Remodelling a nanobody against a HicA toxin

The starting design was a 125-residue nanobody with no confidently modelled position on its target, an addiction module toxin of the HicA family. All structures and binding outcomes here were computed, and none has experimental support.

Target: MPVSGKEFCRVLSQNGWYLARVSGSHHIYKHEDLNKIATIPIHGSRDLRYGTYKKLLKDTGLTEDDF

Starting nanobody: QVQLVESGGGSVQAGGSLRLSCAASGNTSSLIAMGWFRQGPGKEREGVASIITILDIPYYTDSVKGRFTISQDNAKNTIYLQMNSLKPEDTAMYFCAGRRNGDTPPLRPDGYAYWGRGTQVTVSS

Co-folded model of the target and the binder:
């Protein structure tokens, strides 16, 4: 089930990811131990679109159980 | 440019509490994060707590989790560090720092561009 970009970022921060850069509405996260980057669109409190949410889960290795 | 001014340091006995403040002025809208760093005698500066100011997301080093709380007041461009259950090992000069973009974890000092002059915290046993 999709969550907001802000909530996704909160869960990222608990799983070894940190905010490296902000570019417009896009927040770029990096993983402290892995060479991985994730880009999270932030639009206020709006939930992520389903396709974006699924792609982010795959790219970050997070699962729905992490939310 | 951004100027950072710390306050609230002092001396307390172990188990005591202190609250640090850091007021930011200048082009503060360019900052994405602010944080607290500390340096003890003969030691390297280390991250204590930081906050992603635009999302209100905090980070803490392990040794302070559950004892310290970082917070912010956006209307005053100010961050705070509430330090409870202080230990002698917390003795250090505490610095406020701010950053725009960075390629390092949020508790690494080398990711921060703006620094205050520091405020001393001394915890006696």
């Amino acid at each position: 089930m999709p969550v907001s970009g802000k909530e996704f970022c909160r869960v990222l921060s608990q799983n070894g990811w940190y905010l490296a850069r902000v570019s417009g509405s896009h927040h770029i996260y990096k993983h402290e131990d892995l060479n991985k980057i994730a880009t999270i669109p932030i639009h206020g409190s709006r939930d992520l679109r389903y396709g974006t949410y699924k792609k982010l889960l795959k790219d970050t290795g997070l699962t729905e159980d992490d939310f | 440019q951004v100027q950072l001014v710390e306050s609230g340091g002092g001396s307390v006995q172990a188990g005591g509490s202190l609250r640090l403040s850091c007021a930011a002025s200048g082009n503060t809208s360019s900052l994405i994060a602010m944080g607290w760093f500390r340096q003890g005698p003969g030691k390297e500066r280390e991250g204590v707590a930081s906050i992603i100011t635009i999302l209100d997301i905090p980070y803490y080093t392990d040794s302070v989790k559950g004892r310290f709380t970082i917070s912010q007041d956006n209307a005053k461009n100010t961050i705070y560090l509430q330090m409870n259950s202080l230990k002698p090992e917390d003795t250090a000069m505490y610095f406020c720092a701010g950053r725009r973009n960075g390629d390092t974890p949020p508790l690494r000092p080398d990711g921060y561009a703006y620094w205050g002059r520091g405020t001393q915290v001394t915890v006696s046993s």

Residues are numbered sequentially along each chain, without an antibody numbering scheme. Every substitution was in the nanobody's binding loops, the CDRs, and each variant was built from and compared with the incumbent, the best design up to that point.

The first variant combined Y to F at position 59 in CDR2 with D to E at position 103 in CDR3, and predicted binding was reduced. One substitution removed a hydroxyl and the other lengthened an acidic side chain. Neither design docked reliably, so contacts could not explain the drop.

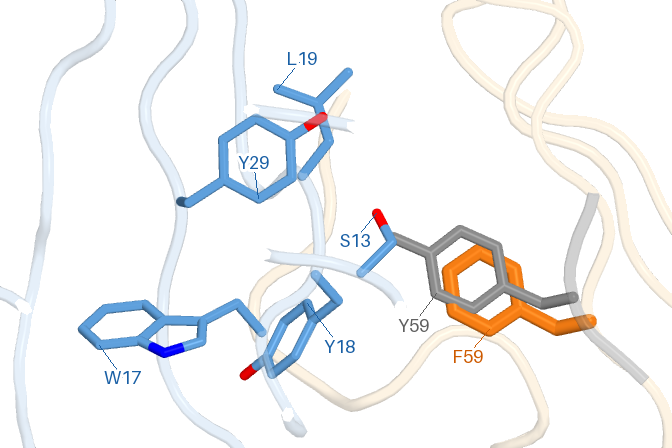
Y to F at position 59 with target S13, W17, Y18, L19 and Y29, showing the old side chain in gray, the new one in orange and target residues in blue. In every panel, a dashed line is a polar contact in that particular model; the text follows the consensus of the predictions, so the two can differ.

D to V at position 103 and P to M at position 105 underperformed in silico. CDR3 traded a charge and a rigid proline for hydrophobic side chains, and the nanobody's placement remained uncertain.

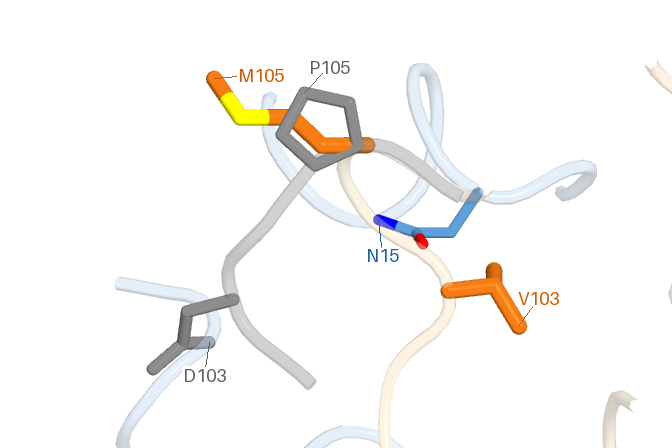
D to V at position 103 and P to M at position 105 with target N15, the old binder laid onto the new pose.

Pairing G to A at position 102 with D to I at position 103 was predicted to be harmful. This made the loop less flexible and more hydrophobic, but again there was no dependable interface to interpret.

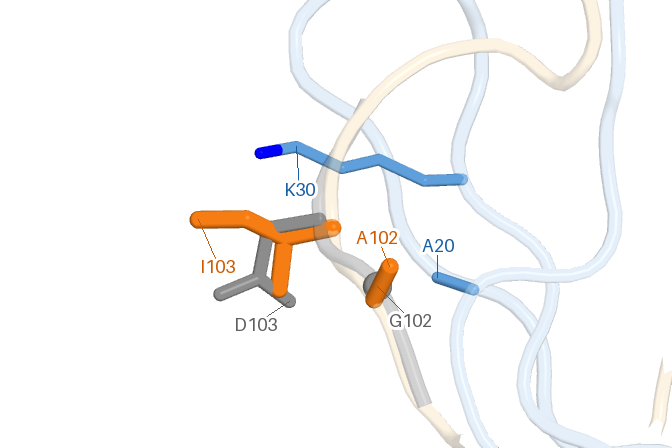
G to A at position 102 and D to I at position 103, with target A20 and K30.

With L to Y at position 55 and P to A at position 105, predicted binding was essentially unchanged. An aromatic ring in CDR2 and a freer backbone in CDR3 left the docking unresolved.

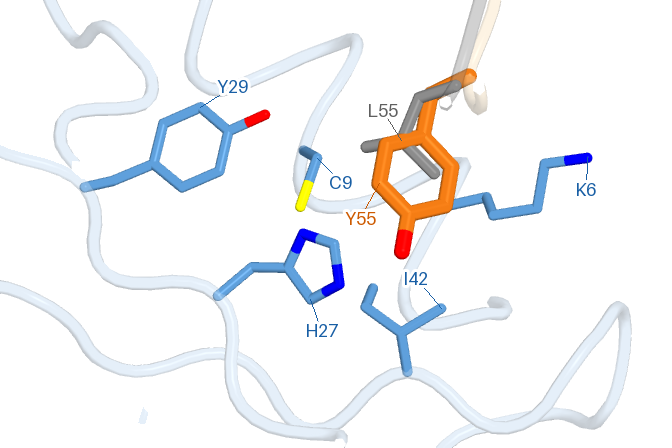
L to Y at position 55, with target K6, C9, H27, Y29 and I42.

I to V at position 52 and T to L at position 104 were together predicted to be harmless. Trimming a CDR2 side chain and replacing a polar one in CDR3 brought no clear binding mode, and the starting design remained the incumbent.

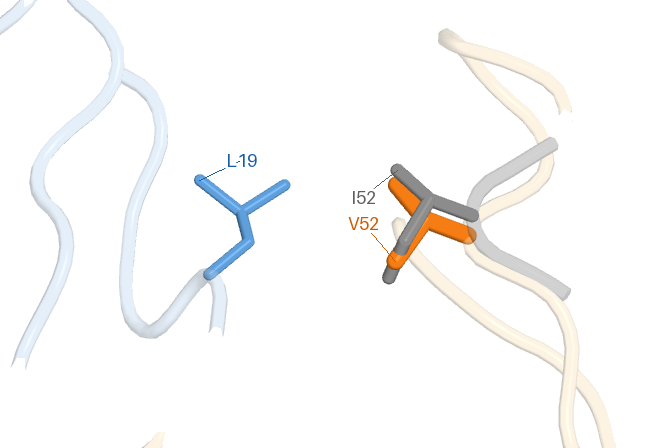
I to V at position 52, with target L19.

Next came P to H at position 105 and P to R at position 106, and the modelled interaction got far stronger. The nanobody now had a defined position, with both new residues resting against Y18 on a target strand. R106 also hydrogen-bonded to the backbone of target S13 and W17 and formed a salt bridge with target E32. Arginine's long reach and hydrogen-bond donors suit exposed backbone carbonyls, making it a plausible anchor, although the substitutions were not tested separately. Both were carried forward.

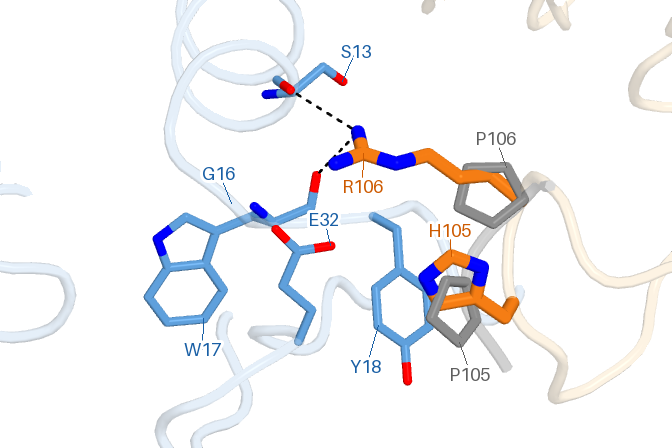
P to H at position 105 and P to R at position 106, with target S13, G16, W17, Y18 and E32.

A variant with I to V at position 52 and H back to P at position 105 was expected to be a weaker binder. Valine lay against target L19 as isoleucine had, and proline took over the contact with target Y18. Elsewhere, the binder's I32 and N101 gained packing with target L19 and R21, respectively, so the contacts offered no evident reason for the decline.

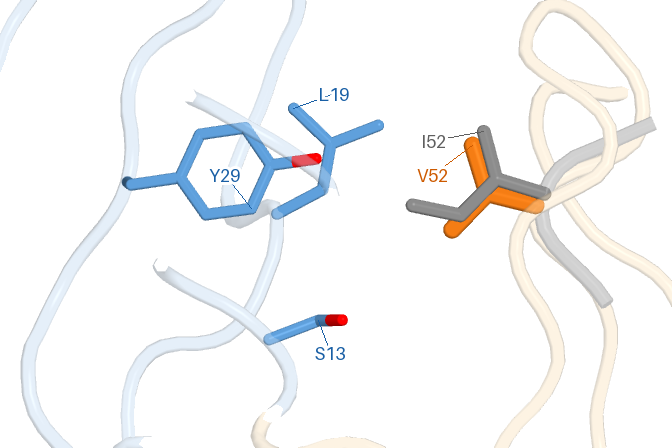
I to V at position 52, with target S13, L19 and Y29.

Predicted binding was improved by G to S at position 102 together with H to P at position 105. Glycine had only grazed target A20 and R21, whereas serine made a backbone-to-backbone hydrogen bond with A20, and P105 kept the packing on target Y18. Since the new bond did not use the hydroxyl, serine may have helped by favoring a loop shape that fitted the strand.

The interface also shifted more widely. Binder I32 gained target L19 and V22, and binder I52 reached target Y29. Binder I54 lost its packing on target H27, N101 its packing on target V22, and R99 its bond to the target's A20 backbone. This variant became the incumbent, carrying S102, P105 and R106.

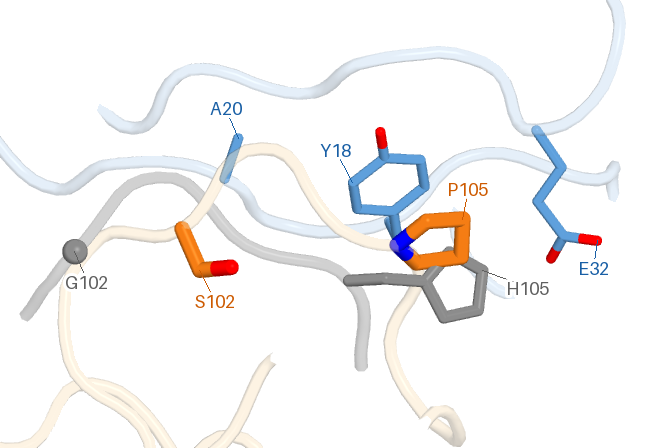
G to S at position 102 and H to P at position 105, with target Y18, A20 and E32.

I to F at position 57 with D to L at position 103 underperformed badly in silico, and no reliable pose remained. In the incumbent, I57 sat against C9 and R10 on a target helix, while D103 bonded through its backbone to target Y18 and formed a salt bridge with target K30. Leucine could not pair with that charge, and phenylalanine may have fitted the helix poorly.

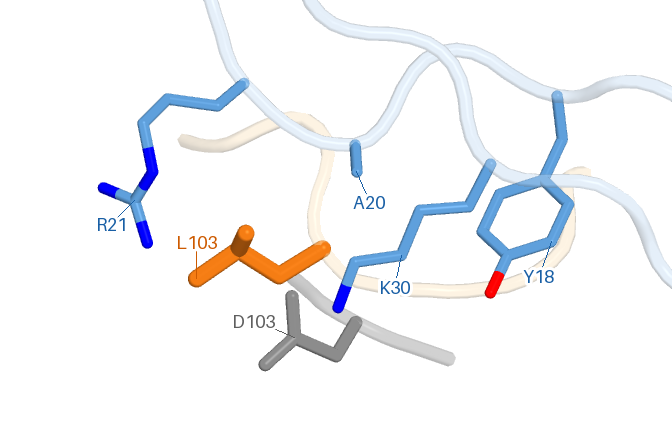
D to L at position 103 with target Y18, A20, R21 and K30, the variant laid onto the earlier design's pose.

The modelled interaction got much weaker with D to L at position 56 and S to T at position 102. D56 had just brushed target R10, and leucine found no lasting partner. T102 preserved the backbone bond with target A20, while binder P105 gained target E32 and binder I52 lost target Y29. These modest shifts did little to explain so large a drop.

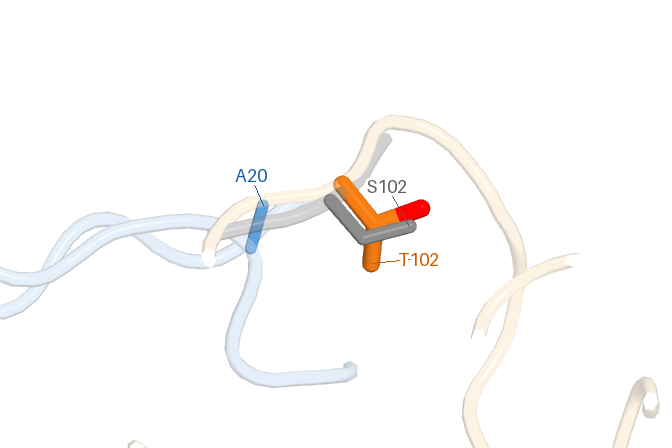
S to T at position 102, with target A20.

Changing N to E at position 101 and P to W at position 105 was predicted to be very harmful. N101 had lain along target R21 and hydrogen-bonded to the backbone of target V22, and P105 had covered target Y18. The variant no longer docked convincingly. Glutamate lacks asparagine's side-chain hydrogen-bond donor and tryptophan is far bulkier than proline, so either could have been responsible.

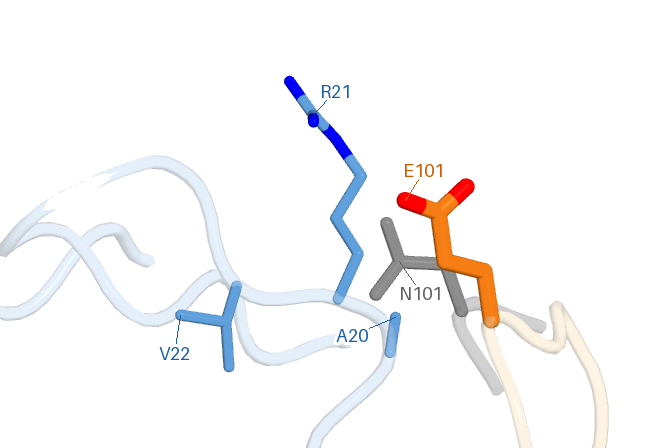
N to E at position 101, with target A20, R21 and V22.

Y to K at position 59 plus S to N at position 102 gave what was expected to be a far weaker binder, with no settled placement. Y59 had made only glancing contact with target S13, while S102 had paired with the A20 backbone. A larger residue may have been awkward so close to the strand, though the new lysine could also have mattered.

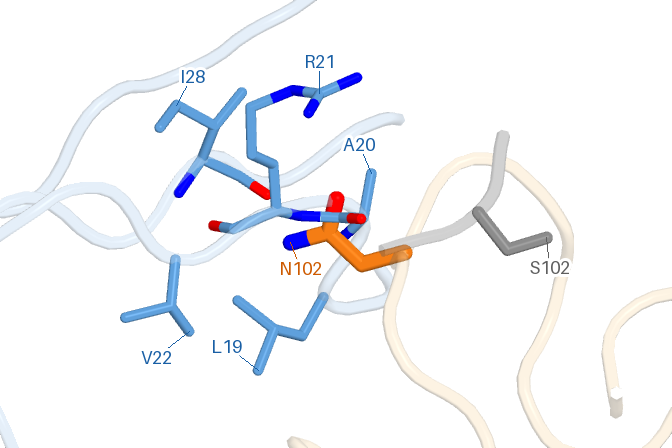
S to N at position 102 with target L19, A20, R21, V22 and I28, the variant laid onto the earlier design's pose.

For N to Q at position 101 and S to T at position 102, predicted binding was sharply reduced. The longer glutamine still touched target R21 but missed the V22 backbone bond, while threonine kept the bond with A20. Binder I54 and P105 gained target H27 and E32, respectively, but binder I32 lost V22, L55 lost I42, and R99 lost its bond to the L19 backbone. Both T102 variants had now fared poorly, hinting that branching was unwelcome here, though each carried another substitution.

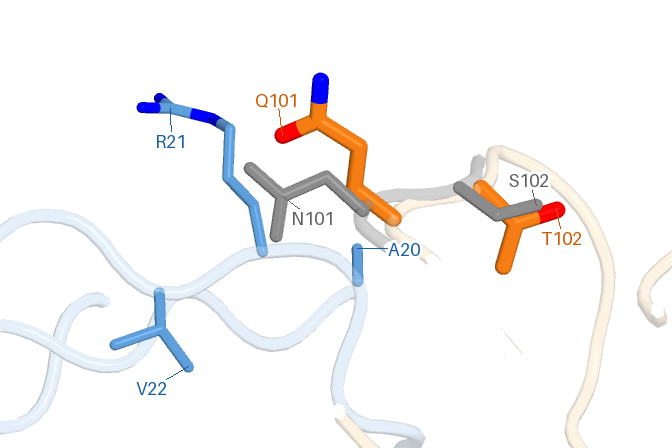
N to Q at position 101 and S to T at position 102, with target A20, R21 and V22.

The variant with Y to Q at position 59 and D to H at position 103 heavily underperformed in silico and lost its defined position. Y59 had only skimmed target S13, so the likelier cost was removing the negative charge that faced target K30.

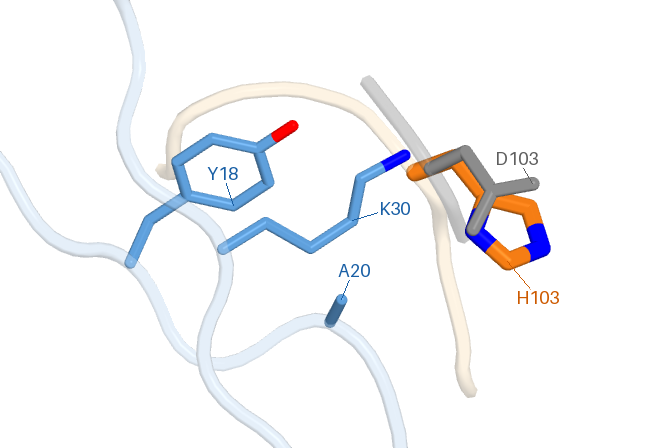
D to H at position 103, with target Y18, A20 and K30.

L to Y at position 55 and P to A at position 105, now made on the docked incumbent, were predicted to be severely harmful. L55 had nestled among target K6, C9, H27 and I42, with a backbone hydrogen bond to K6, and P105 had rested on target Y18. The variant could not be placed with confidence, perhaps because tyrosine crowded its site or alanine loosened CDR3. This pair had probably looked harmless earlier because there was no established interface to disrupt.

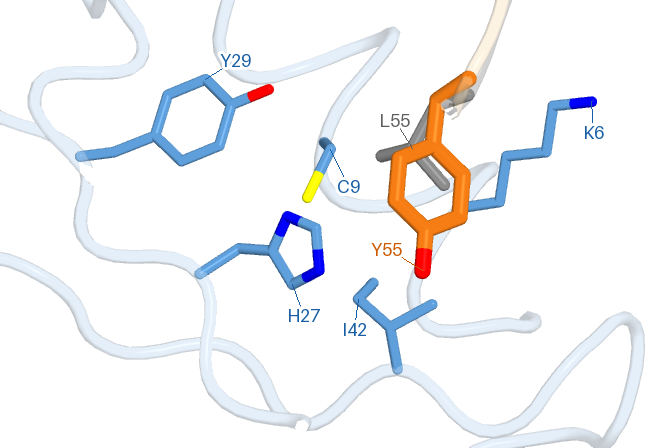
L to Y at position 55, with target K6, C9, H27, Y29 and I42.

I to V at position 52 and I to D at position 54 outperformed the incumbent in silico. Valine kept target L19 but no longer reached Y29. Where I54 had scarcely met target H27, aspartate formed a hydrogen bond with it, a natural pairing of carboxylate and histidine. That bond was the likelier source of the gain, since V52 had appeared earlier in neutral and weaker variants, but it was not isolated. Both substitutions were kept.

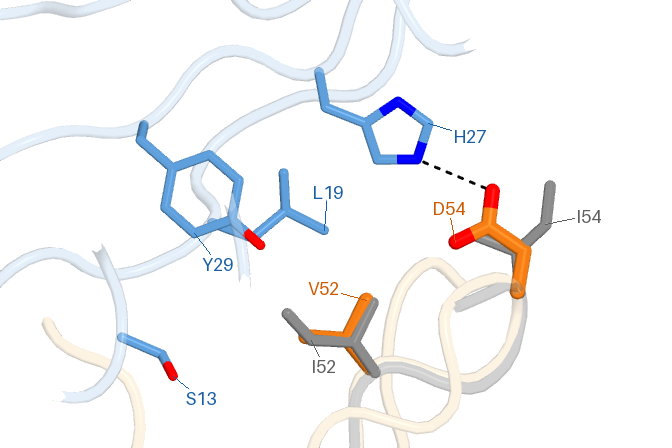
I to V at position 52 and I to D at position 54, with target S13, L19, H27 and Y29.

With L to R at position 55 and P to L at position 105, the modelled interaction got far weaker and the docking became uncertain. Arginine brought a positive charge to leucine's site among target K6, C9, H27 and I42, probably a poor match beside a lysine. Proline's ring against target Y18 was removed at the same time.

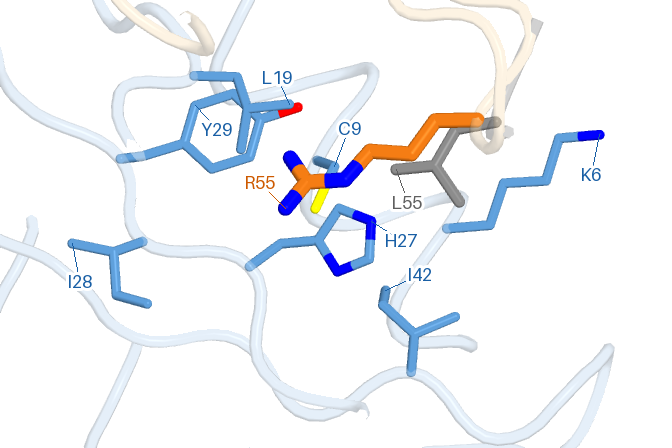
L to R at position 55 with target K6, C9, L19, H27, I28, Y29 and I42, the variant laid onto the earlier design's pose.

Predicted binding was greatly reduced by D to A at position 54 and N to Y at position 101, which left no trustworthy pose. Alanine could not reproduce the side-chain bond to target H27, and tyrosine was probably too large to take asparagine's place along target R21 and the V22 backbone.

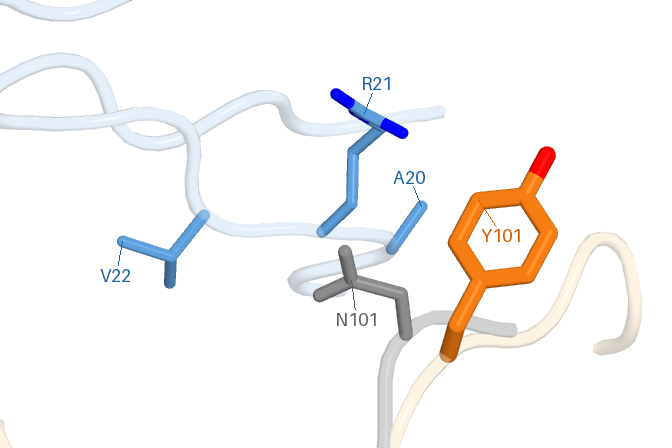
N to Y at position 101, with target A20, R21 and V22.

A variant carrying I to W at position 32 in CDR1 and R to A at position 106 was expected to be a much weaker binder, and it lacked a clear binding mode. Tryptophan may have overfilled isoleucine's space against target L19 and V22. Alanine could replace neither arginine's bonds to the target's S13 and W17 backbone nor its long contact with S13 and Y18.

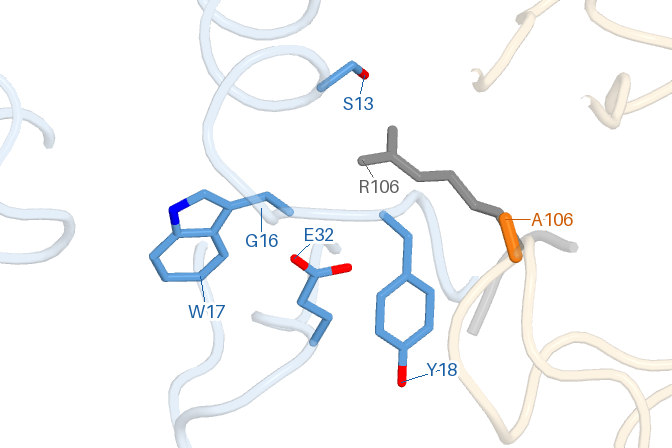
R to A at position 106, with target S13, G16, W17, Y18 and E32.

The best design overall differed from the start by I to V at position 52, I to D at position 54, G to S at position 102 and P to R at position 106. It had a confidently modelled interface and was expected to be a far stronger binder.

Final nanobody: QVQLVESGGGSVQAGGSLRLSCAASGNTSSLIAMGWFRQGPGKEREGVASIVTDLDIPYYTDSVKGRFTISQDNAKNTIYLQMNSLKPEDTAMYFCAGRRNSDTPRLRPDGYAYWGRGTQVTVSS

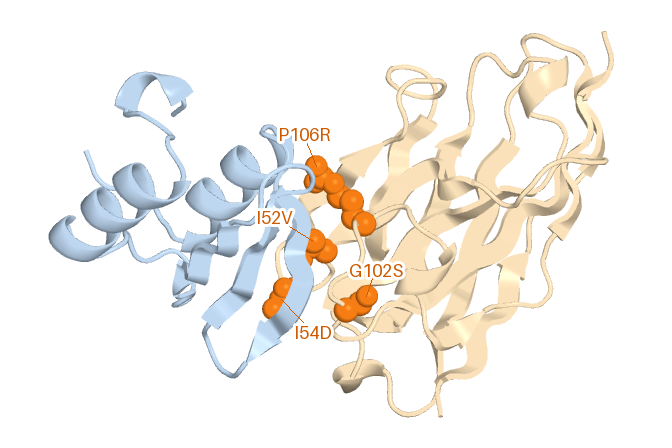
The final complex, with the target pale blue, the binder pale orange and side chains that differ from the start as orange spheres.

The predictions favor a CDR3 that follows the target strand from W17 to V22 and hydrogen-bonds to its backbone. In the final model, binder R99 bonded to L19, N101 to V22, S102 to A20, D103 to Y18, and R106 to S13 and W17. The preferred side chains are a short amide at 101, a small serine at 102, an aspartate at 103 to pair with target R21 and K30, and proline at 105 and arginine at 106 against target Y18.

Around that loop, the models favor moderately sized aliphatic residues: binder I32 on target L19 and V22, V52 on L19, L55 among K6, C9, H27 and I42, and I57 on C9 and R10. An aspartate at 54 suits target H27. With the caution that substitutions always came in pairs, the predictions argue against bulky aromatics at 32, 55, 57, 101 and 105, a positive charge at 55, enlarging 101 or 102, and removing the charged side chains at 54, 103 and 106.